# Notebook: a nanobody against a Dabb family protein from Cytophagales

## The starting design

The target is a Dabb family protein from Cytophagales; the sequence used may be only one domain of it. Dabb is short for dimeric alpha/beta barrel, the fold that gives the family its name.

Target sequence: MKSRRKFLNRLILALPLSYLPFVGTAQLKAKSRMIHQVFFWLNDDTSFEEFKAATKKLGSIGSVKEFKMGTPAPTEARDVVDSSYDLALNMVFDSLEDQNAYQVDPIHLKFIEQHADKWKEVKVYDFVLE

The binder is a nanobody, a single antibody domain that reaches its target mainly through three loops: CDR1, CDR2 and CDR3. Residues of both chains are numbered sequentially along the sequences shown, not by an antibody scheme.

Starting binder sequence: QVQLVETGGGLVQAGGSLRLSCATSGFNFDDYILGWYRQAPGKERELVASIIRGVYTKYADSVKGRFTISRDNAKNTISLEMNSLKPDDTAVYYCNIKSLARDDDTNWGQGTQVTVSS

Nothing here was measured: the structures and the effects on binding are all computed.

In the starting model, the binder sits across a helical stretch of the target (Q103 to D117) and the strand that follows it (K120 to V122), with the target's loop residues N43 and W119 at the edge. From CDR1, binder I33 rests on target I112. From CDR2, I52 covers I112 and E113, R53 hydrogen-bonds to Q103 and leans on L109, Y56 lies over L109, K110 and E113, and K58 forms a salt bridge with E113.

CDR3 supplies the rest. Binder K98 touches A116, and L100 meets I112 while its backbone hydrogen-bonds to W119. A101 pairs backbone to backbone with V122, and R102 forms a salt bridge with E121. D103 hydrogen-bonds to N43, contacts W119 and K120, and pairs with K120 through the backbone.

Each variant below is compared with the incumbent, the best design so far, which at first is this starting design.

## A101P

In CDR3, proline replaces binder A101, whose recorded contact is the backbone pairing with target V122.

The variant comes out far behind in the prediction, and the incumbent stays. The model no longer settles on a trustworthy placement, so there are no new contacts to read. A likely reason is that proline is rigid and has less capacity for backbone hydrogen bonding, which is a poor match for a position that works through its backbone.

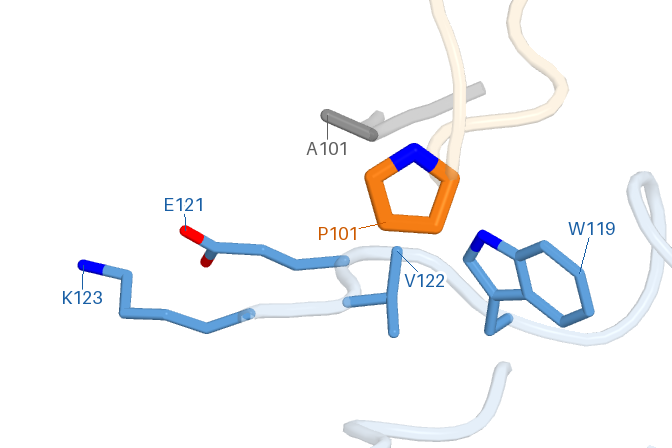
A101P laid onto the earlier design's pose, with the old side chain gray, the new one orange, and target residues W119, E121, V122 and K123 blue. Only one of the repeated predictions is pictured each time, with dashes for its possible hydrogen bonds; the text follows the consensus of the predictions, so the two can differ.

## R102K

The next CDR3 residue, binder R102, forms a salt bridge with target E121. Lysine takes its place, keeping the positive charge on a different side chain.

This substitution is computed to be strongly unfavorable and is not carried forward. No reliable pose emerges. Since the charge is retained, its sign alone cannot be all that matters here; arginine's larger charged group may suit E121 better.

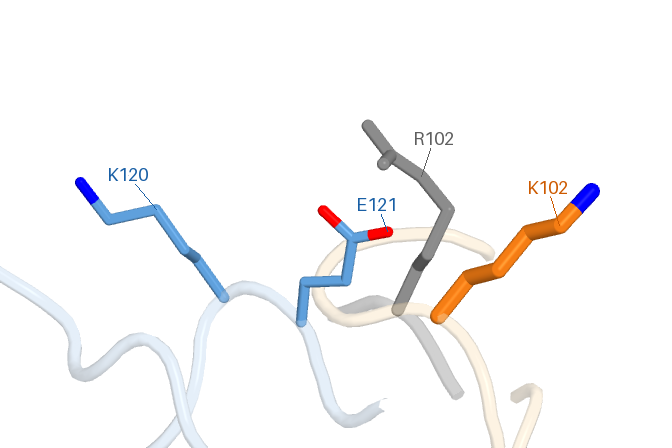
R102K laid onto the earlier design's pose, with target residues K120 and E121.

## R102S

At the same position, serine replaces the arginine that bridges to target E121. Serine is small, polar and uncharged.

The variant is predicted to diminish binding greatly, so R102 remains. Again the modelled interface is not dependable. Serine cannot form a salt bridge with E121, and that loss probably contributes.

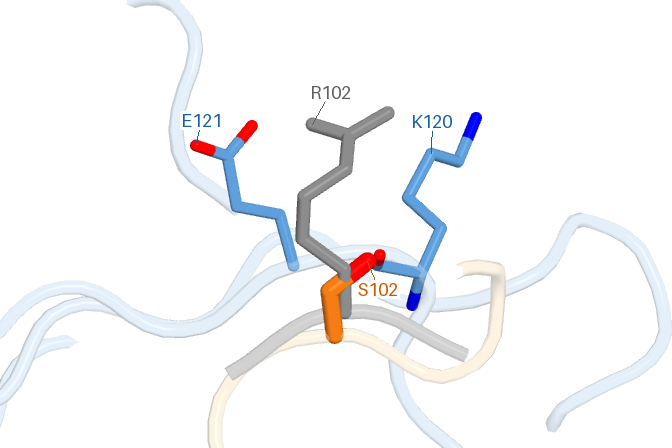
R102S laid onto the earlier design's pose, with target residues K120 and E121.

## V55H

Binder V55, in CDR2, makes only a marginal contact with target L109. Histidine is larger, aromatic and more polar.

The prediction puts this variant far behind the incumbent, which is kept. The complex is not placed with confidence. Histidine's polarity may be a poor fit beside the greasy side chain of L109.

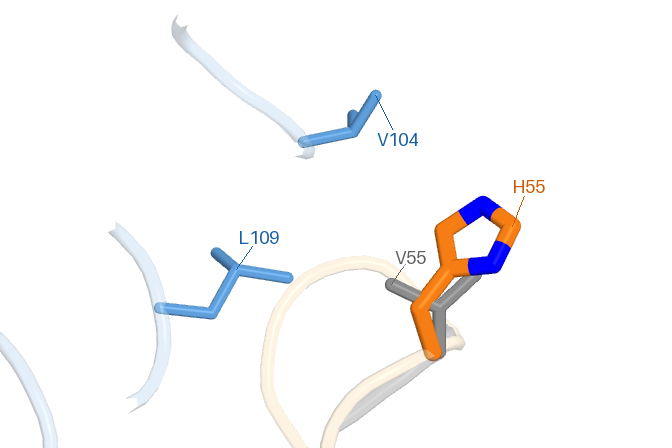
V55H laid onto the earlier design's pose, with target residues V104 and L109.

## Y56L

Binder Y56, also in CDR2, lies over target L109, K110 and E113. Leucine removes the aromatic ring and the hydroxyl, leaving a smaller, purely aliphatic side chain.

Y56L comes out ahead in the prediction and becomes the incumbent. L56 keeps contact with L109 and E113 but gives up K110, while neighboring V55 now meets L109 more fully. An aliphatic side chain plausibly suits L109 better than a tyrosine does.

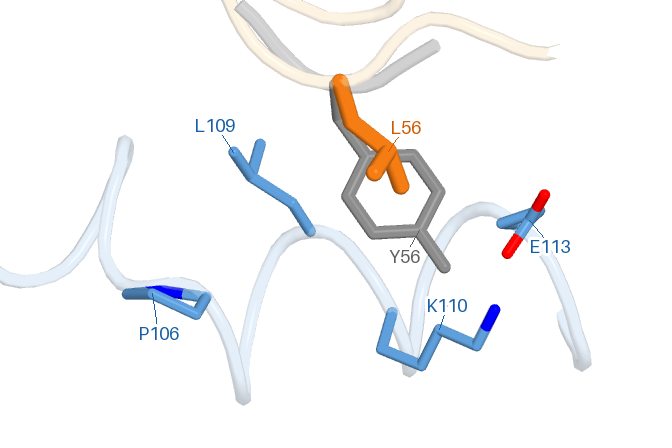
Y56L, with target residues P106, L109, K110 and E113.

## K58Q

In the new incumbent, binder K58 has only a slight contact with target E113, weaker than the salt bridge modelled at the start. Glutamine is also long and polar but carries no charge.

The substitution is computed to be unfavorable, and K58 stays. Q58 actually sits more fully against E113, so the amount of contact does not explain the result. The loss of a positive charge near an acidic residue may.

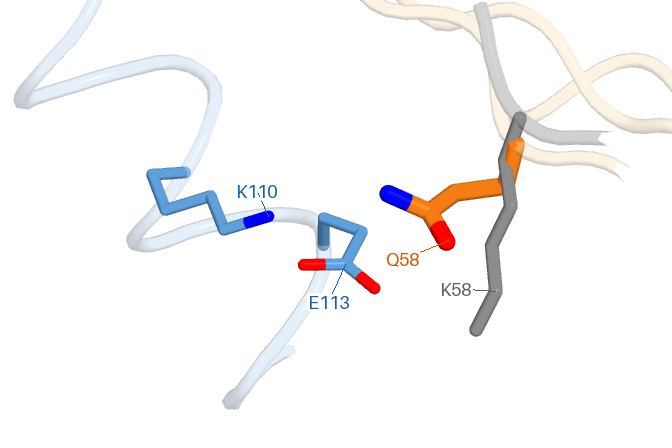
K58Q, with target residues K110 and E113.

## R102N

Asparagine now replaces binder R102, the partner of target E121 in a salt bridge. It is polar, shorter than arginine and neutral.

Binding is predicted to diminish sharply, and the incumbent is unchanged. The model offers no placement worth interpreting. As with serine, the missing charge opposite E121 is a likely factor.

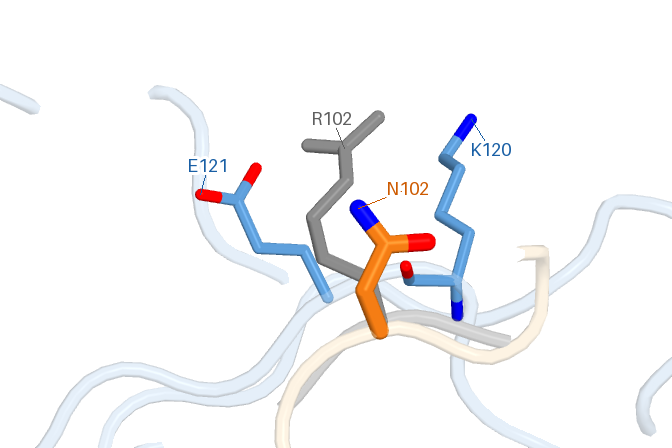
R102N, with target residues K120 and E121.

## K98L

Binder K98, near the start of CDR3, lightly grazes target D117 in the incumbent. Leucine exchanges its charged chain for a greasy one.

This variant falls far behind in the prediction and is set aside. Its pose is too uncertain to yield contacts. The light contact alone would not suggest so large an effect, though losing a positive charge near acidic D117 could be part of it.

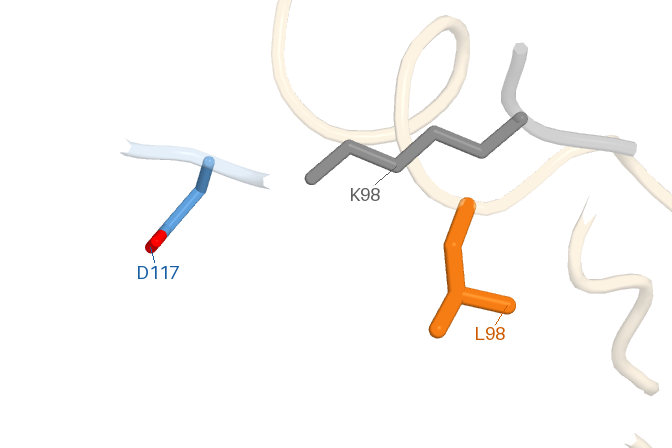
K98L laid onto the earlier design's pose, with target residue D117.

## I33E

Binder I33, the CDR1 contact, rests against target I112. Glutamate puts a negative charge where there was an aliphatic side chain.

I33E is computed to be highly unfavorable, so the isoleucine is retained. The interface is not modelled with confidence. A charged group is a poor partner for greasy I112, which probably accounts for at least some of the loss.

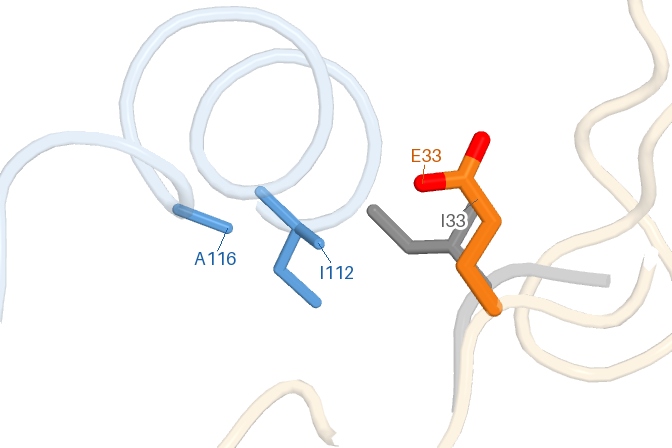
I33E, with target residues I112 and A116.

## L100I

Binder L100, in CDR3, contacts target I112 with its side chain and hydrogen-bonds to W119 through its backbone. Isoleucine has the same number of atoms but branches closer to the backbone.

The substitution is predicted to boost binding, and L100I joins Y56L in the incumbent. I100 keeps both of the old contacts. Elsewhere, R53's side chain gains a hydrogen bond to the backbone of Q103, and L56 now reaches K110. The contacts at position 100 do not explain the gain; those two additions may help.

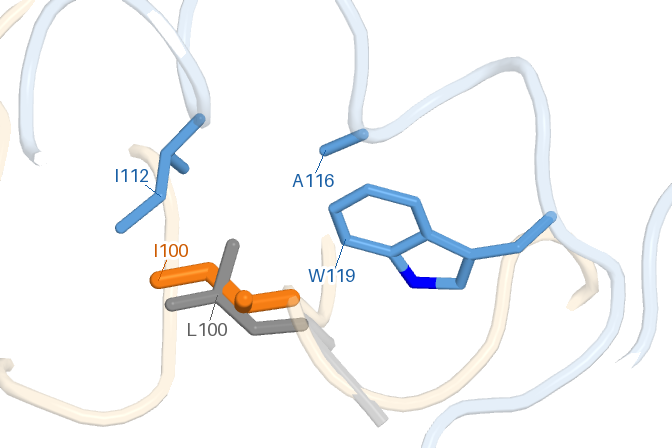
L100I, with target residues I112, A116 and W119.

## L56D

Binder L56 now covers target L109, K110 and E113. Aspartate is shorter and negatively charged.

The variant comes out far behind in the prediction, leaving L56 in place. No dependable pose is found. Aspartate gives up the greasy surface that faces L109, a probable cause of the drop.

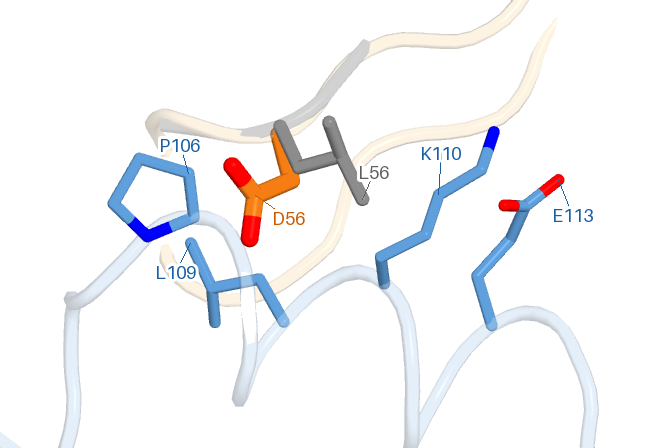
L56D laid onto the earlier design's pose, with target residues P106, L109, K110 and E113.

## L56R

The same leucine, with the same three target neighbors, is replaced by arginine, which is long and positively charged.

This too is computed to be strongly unfavorable and is not adopted. The modelled complex is again unreliable. Even with E113 nearby as a possible partner of opposite charge, arginine does not rescue the position, perhaps because a charged group suits L109 poorly.

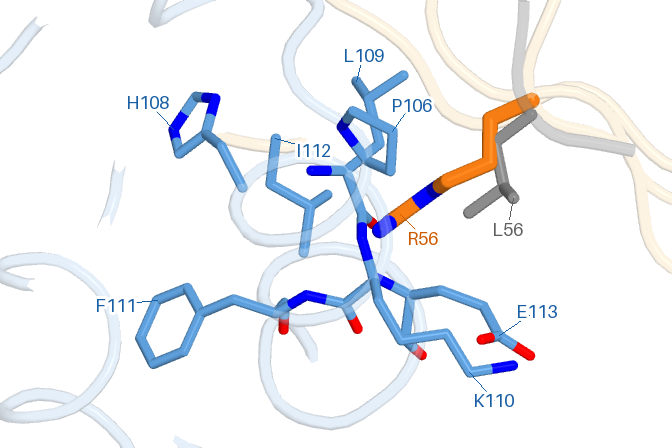
L56R laid onto the earlier design's pose, with target residues P106, H108, L109, K110, F111, I112 and E113.

## A101P, now beside L56 and I100

The proline substitution returns in a changed background. Binder A101 still pairs backbone to backbone with target V122.

Binding is again predicted to diminish greatly, and A101 is kept. No confident placement results here either. The improved surroundings do not compensate, in keeping with proline being ill suited to a backbone pairing position.

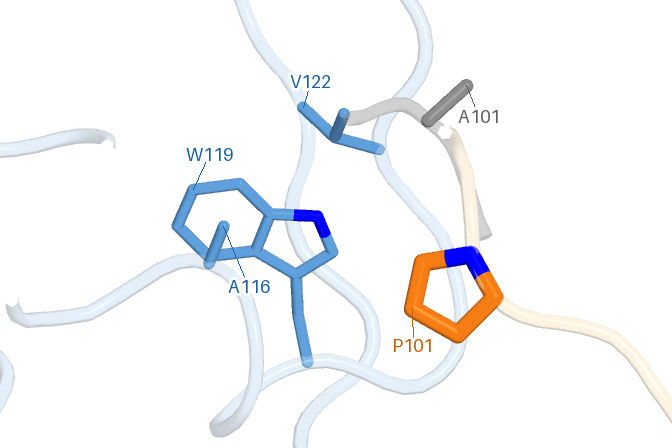
A101P laid onto the earlier design's pose, with target residues A116, W119 and V122.

## R102P

Proline replaces binder R102, which still holds its salt bridge with target E121.

The variant lands far behind the incumbent in the prediction, and R102 remains. Its pose cannot be trusted. Proline has no charge to offer E121, and its rigidity may add to the problem.

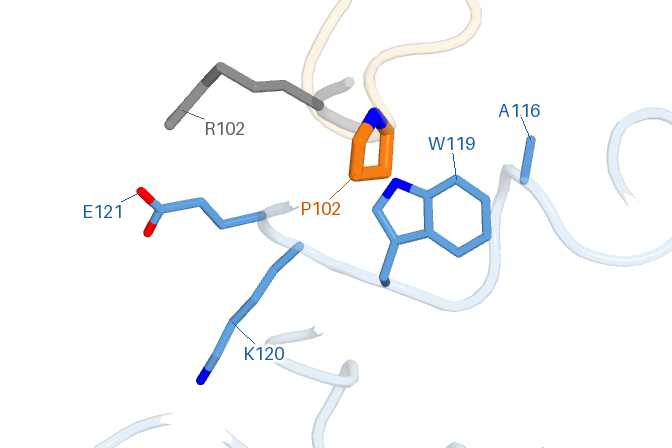
R102P, with target residues A116, W119, K120 and E121.

## V55I

Binder V55 contacts target L109 in the incumbent. Isoleucine is still aliphatic and one carbon larger.

V55I is computed to be favorable and is carried forward with Y56L and L100I. I55 keeps L109 and adds V104, although R53 loses its hydrogen bond to the backbone of Q103. The extra greasy contact is a reasonable explanation for the gain.

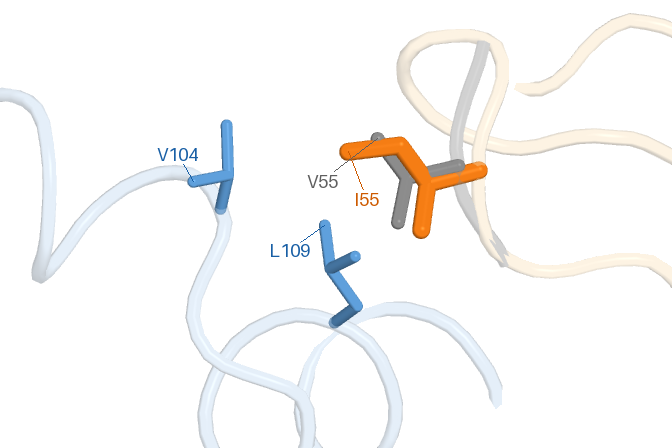
V55I, with target residues V104 and L109.

## I100V

Binder I100 contacts target I112 and hydrogen-bonds through its backbone to W119. Valine keeps the branched shape but is one carbon smaller.

The variant comes out behind in the prediction, so I100 stays. V100 holds the same listed contacts, while R53 loses a hydrogen bond to Q103. Valine's smaller size may leave I112 less well covered.

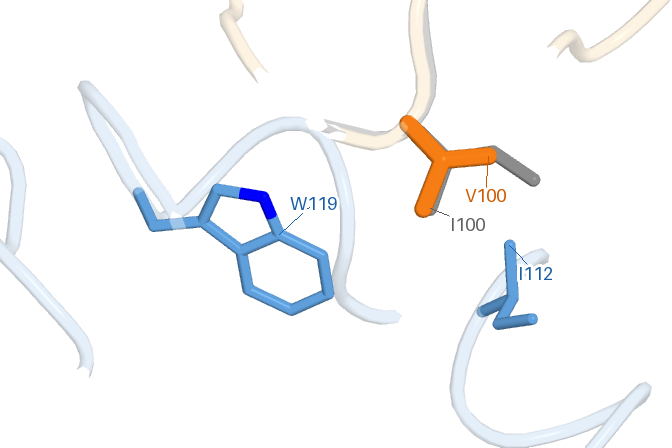
I100V, with target residues I112 and W119.

## D103K

Binder D103, in CDR3, hydrogen-bonds to target N43, contacts W119 and pairs with K120 through the backbone. Lysine reverses its charge and lengthens the side chain.

The substitution is predicted to boost binding, and D103K enters the incumbent. K103 keeps the backbone pairing and contacts N43 and K120, but the hydrogen bond to N43 and the contact with W119 are gone, as is R53's hydrogen bond to Q103. These changes do not explain the gain, and placing lysine beside K120 would not obviously help.

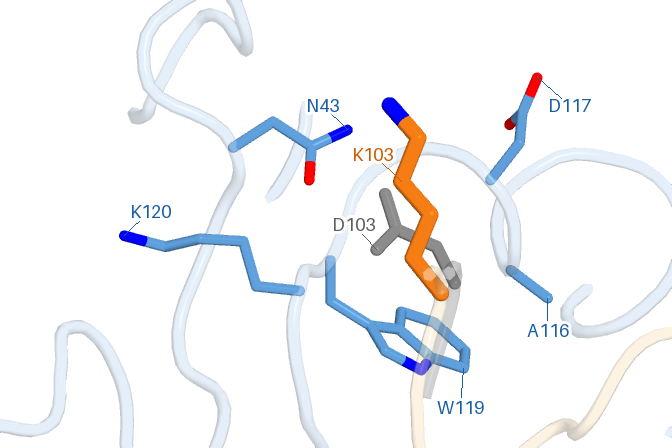
D103K, with target residues N43, A116, D117, W119 and K120.

## The final design

The best design carries V55I, Y56L, L100I and D103K, and is predicted to bind far better than the starting design. Its modelled interface is confident.

Final binder sequence: QVQLVETGGGLVQAGGSLRLSCATSGFNFDDYILGWYRQAPGKERELVASIIRGILTKYADSVKGRFTISRDNAKNTISLEMNSLKPDDTAVYYCNIKSIARKDDTNWGQGTQVTVSS

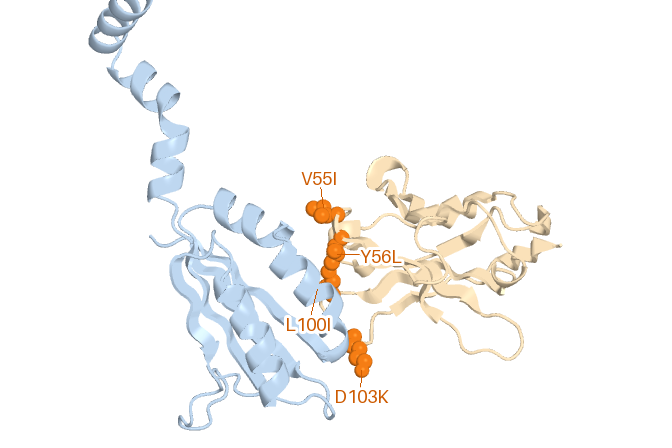
The whole final complex, with the target pale blue, the binder pale orange, and the side chains that differ from the start shown as orange spheres.

## What this target wants from a binder

The predictions favor an aliphatic patch on the binder facing the target's helical residues V104, L109 and I112. At position 55, isoleucine is preferred to valine, and histidine does badly. At 56, leucine is preferred to tyrosine, while aspartate and arginine both fail. At 100, isoleucine is preferred to both leucine and valine, so shape and size both seem to count. I33 belongs to the same patch, although glutamate is the only replacement examined there. I52 also contacts I112 but was never varied.

Around this patch, the predictions favor positive charge near the target's acidic residues. K58 is preferred to glutamine near E113, and K98 to leucine near D117. R102, opposite E121, is the most exacting: lysine, serine, asparagine and proline all fall far behind, so a positive charge alone is not enough.

At 101, the advice is to protect the backbone pairing with V122 and avoid proline, which fails in both backgrounds. At 103, lysine is preferred to aspartate for reasons the contacts leave open. R53's hydrogen bond to Q103 looks dispensable, since it is absent from the final model.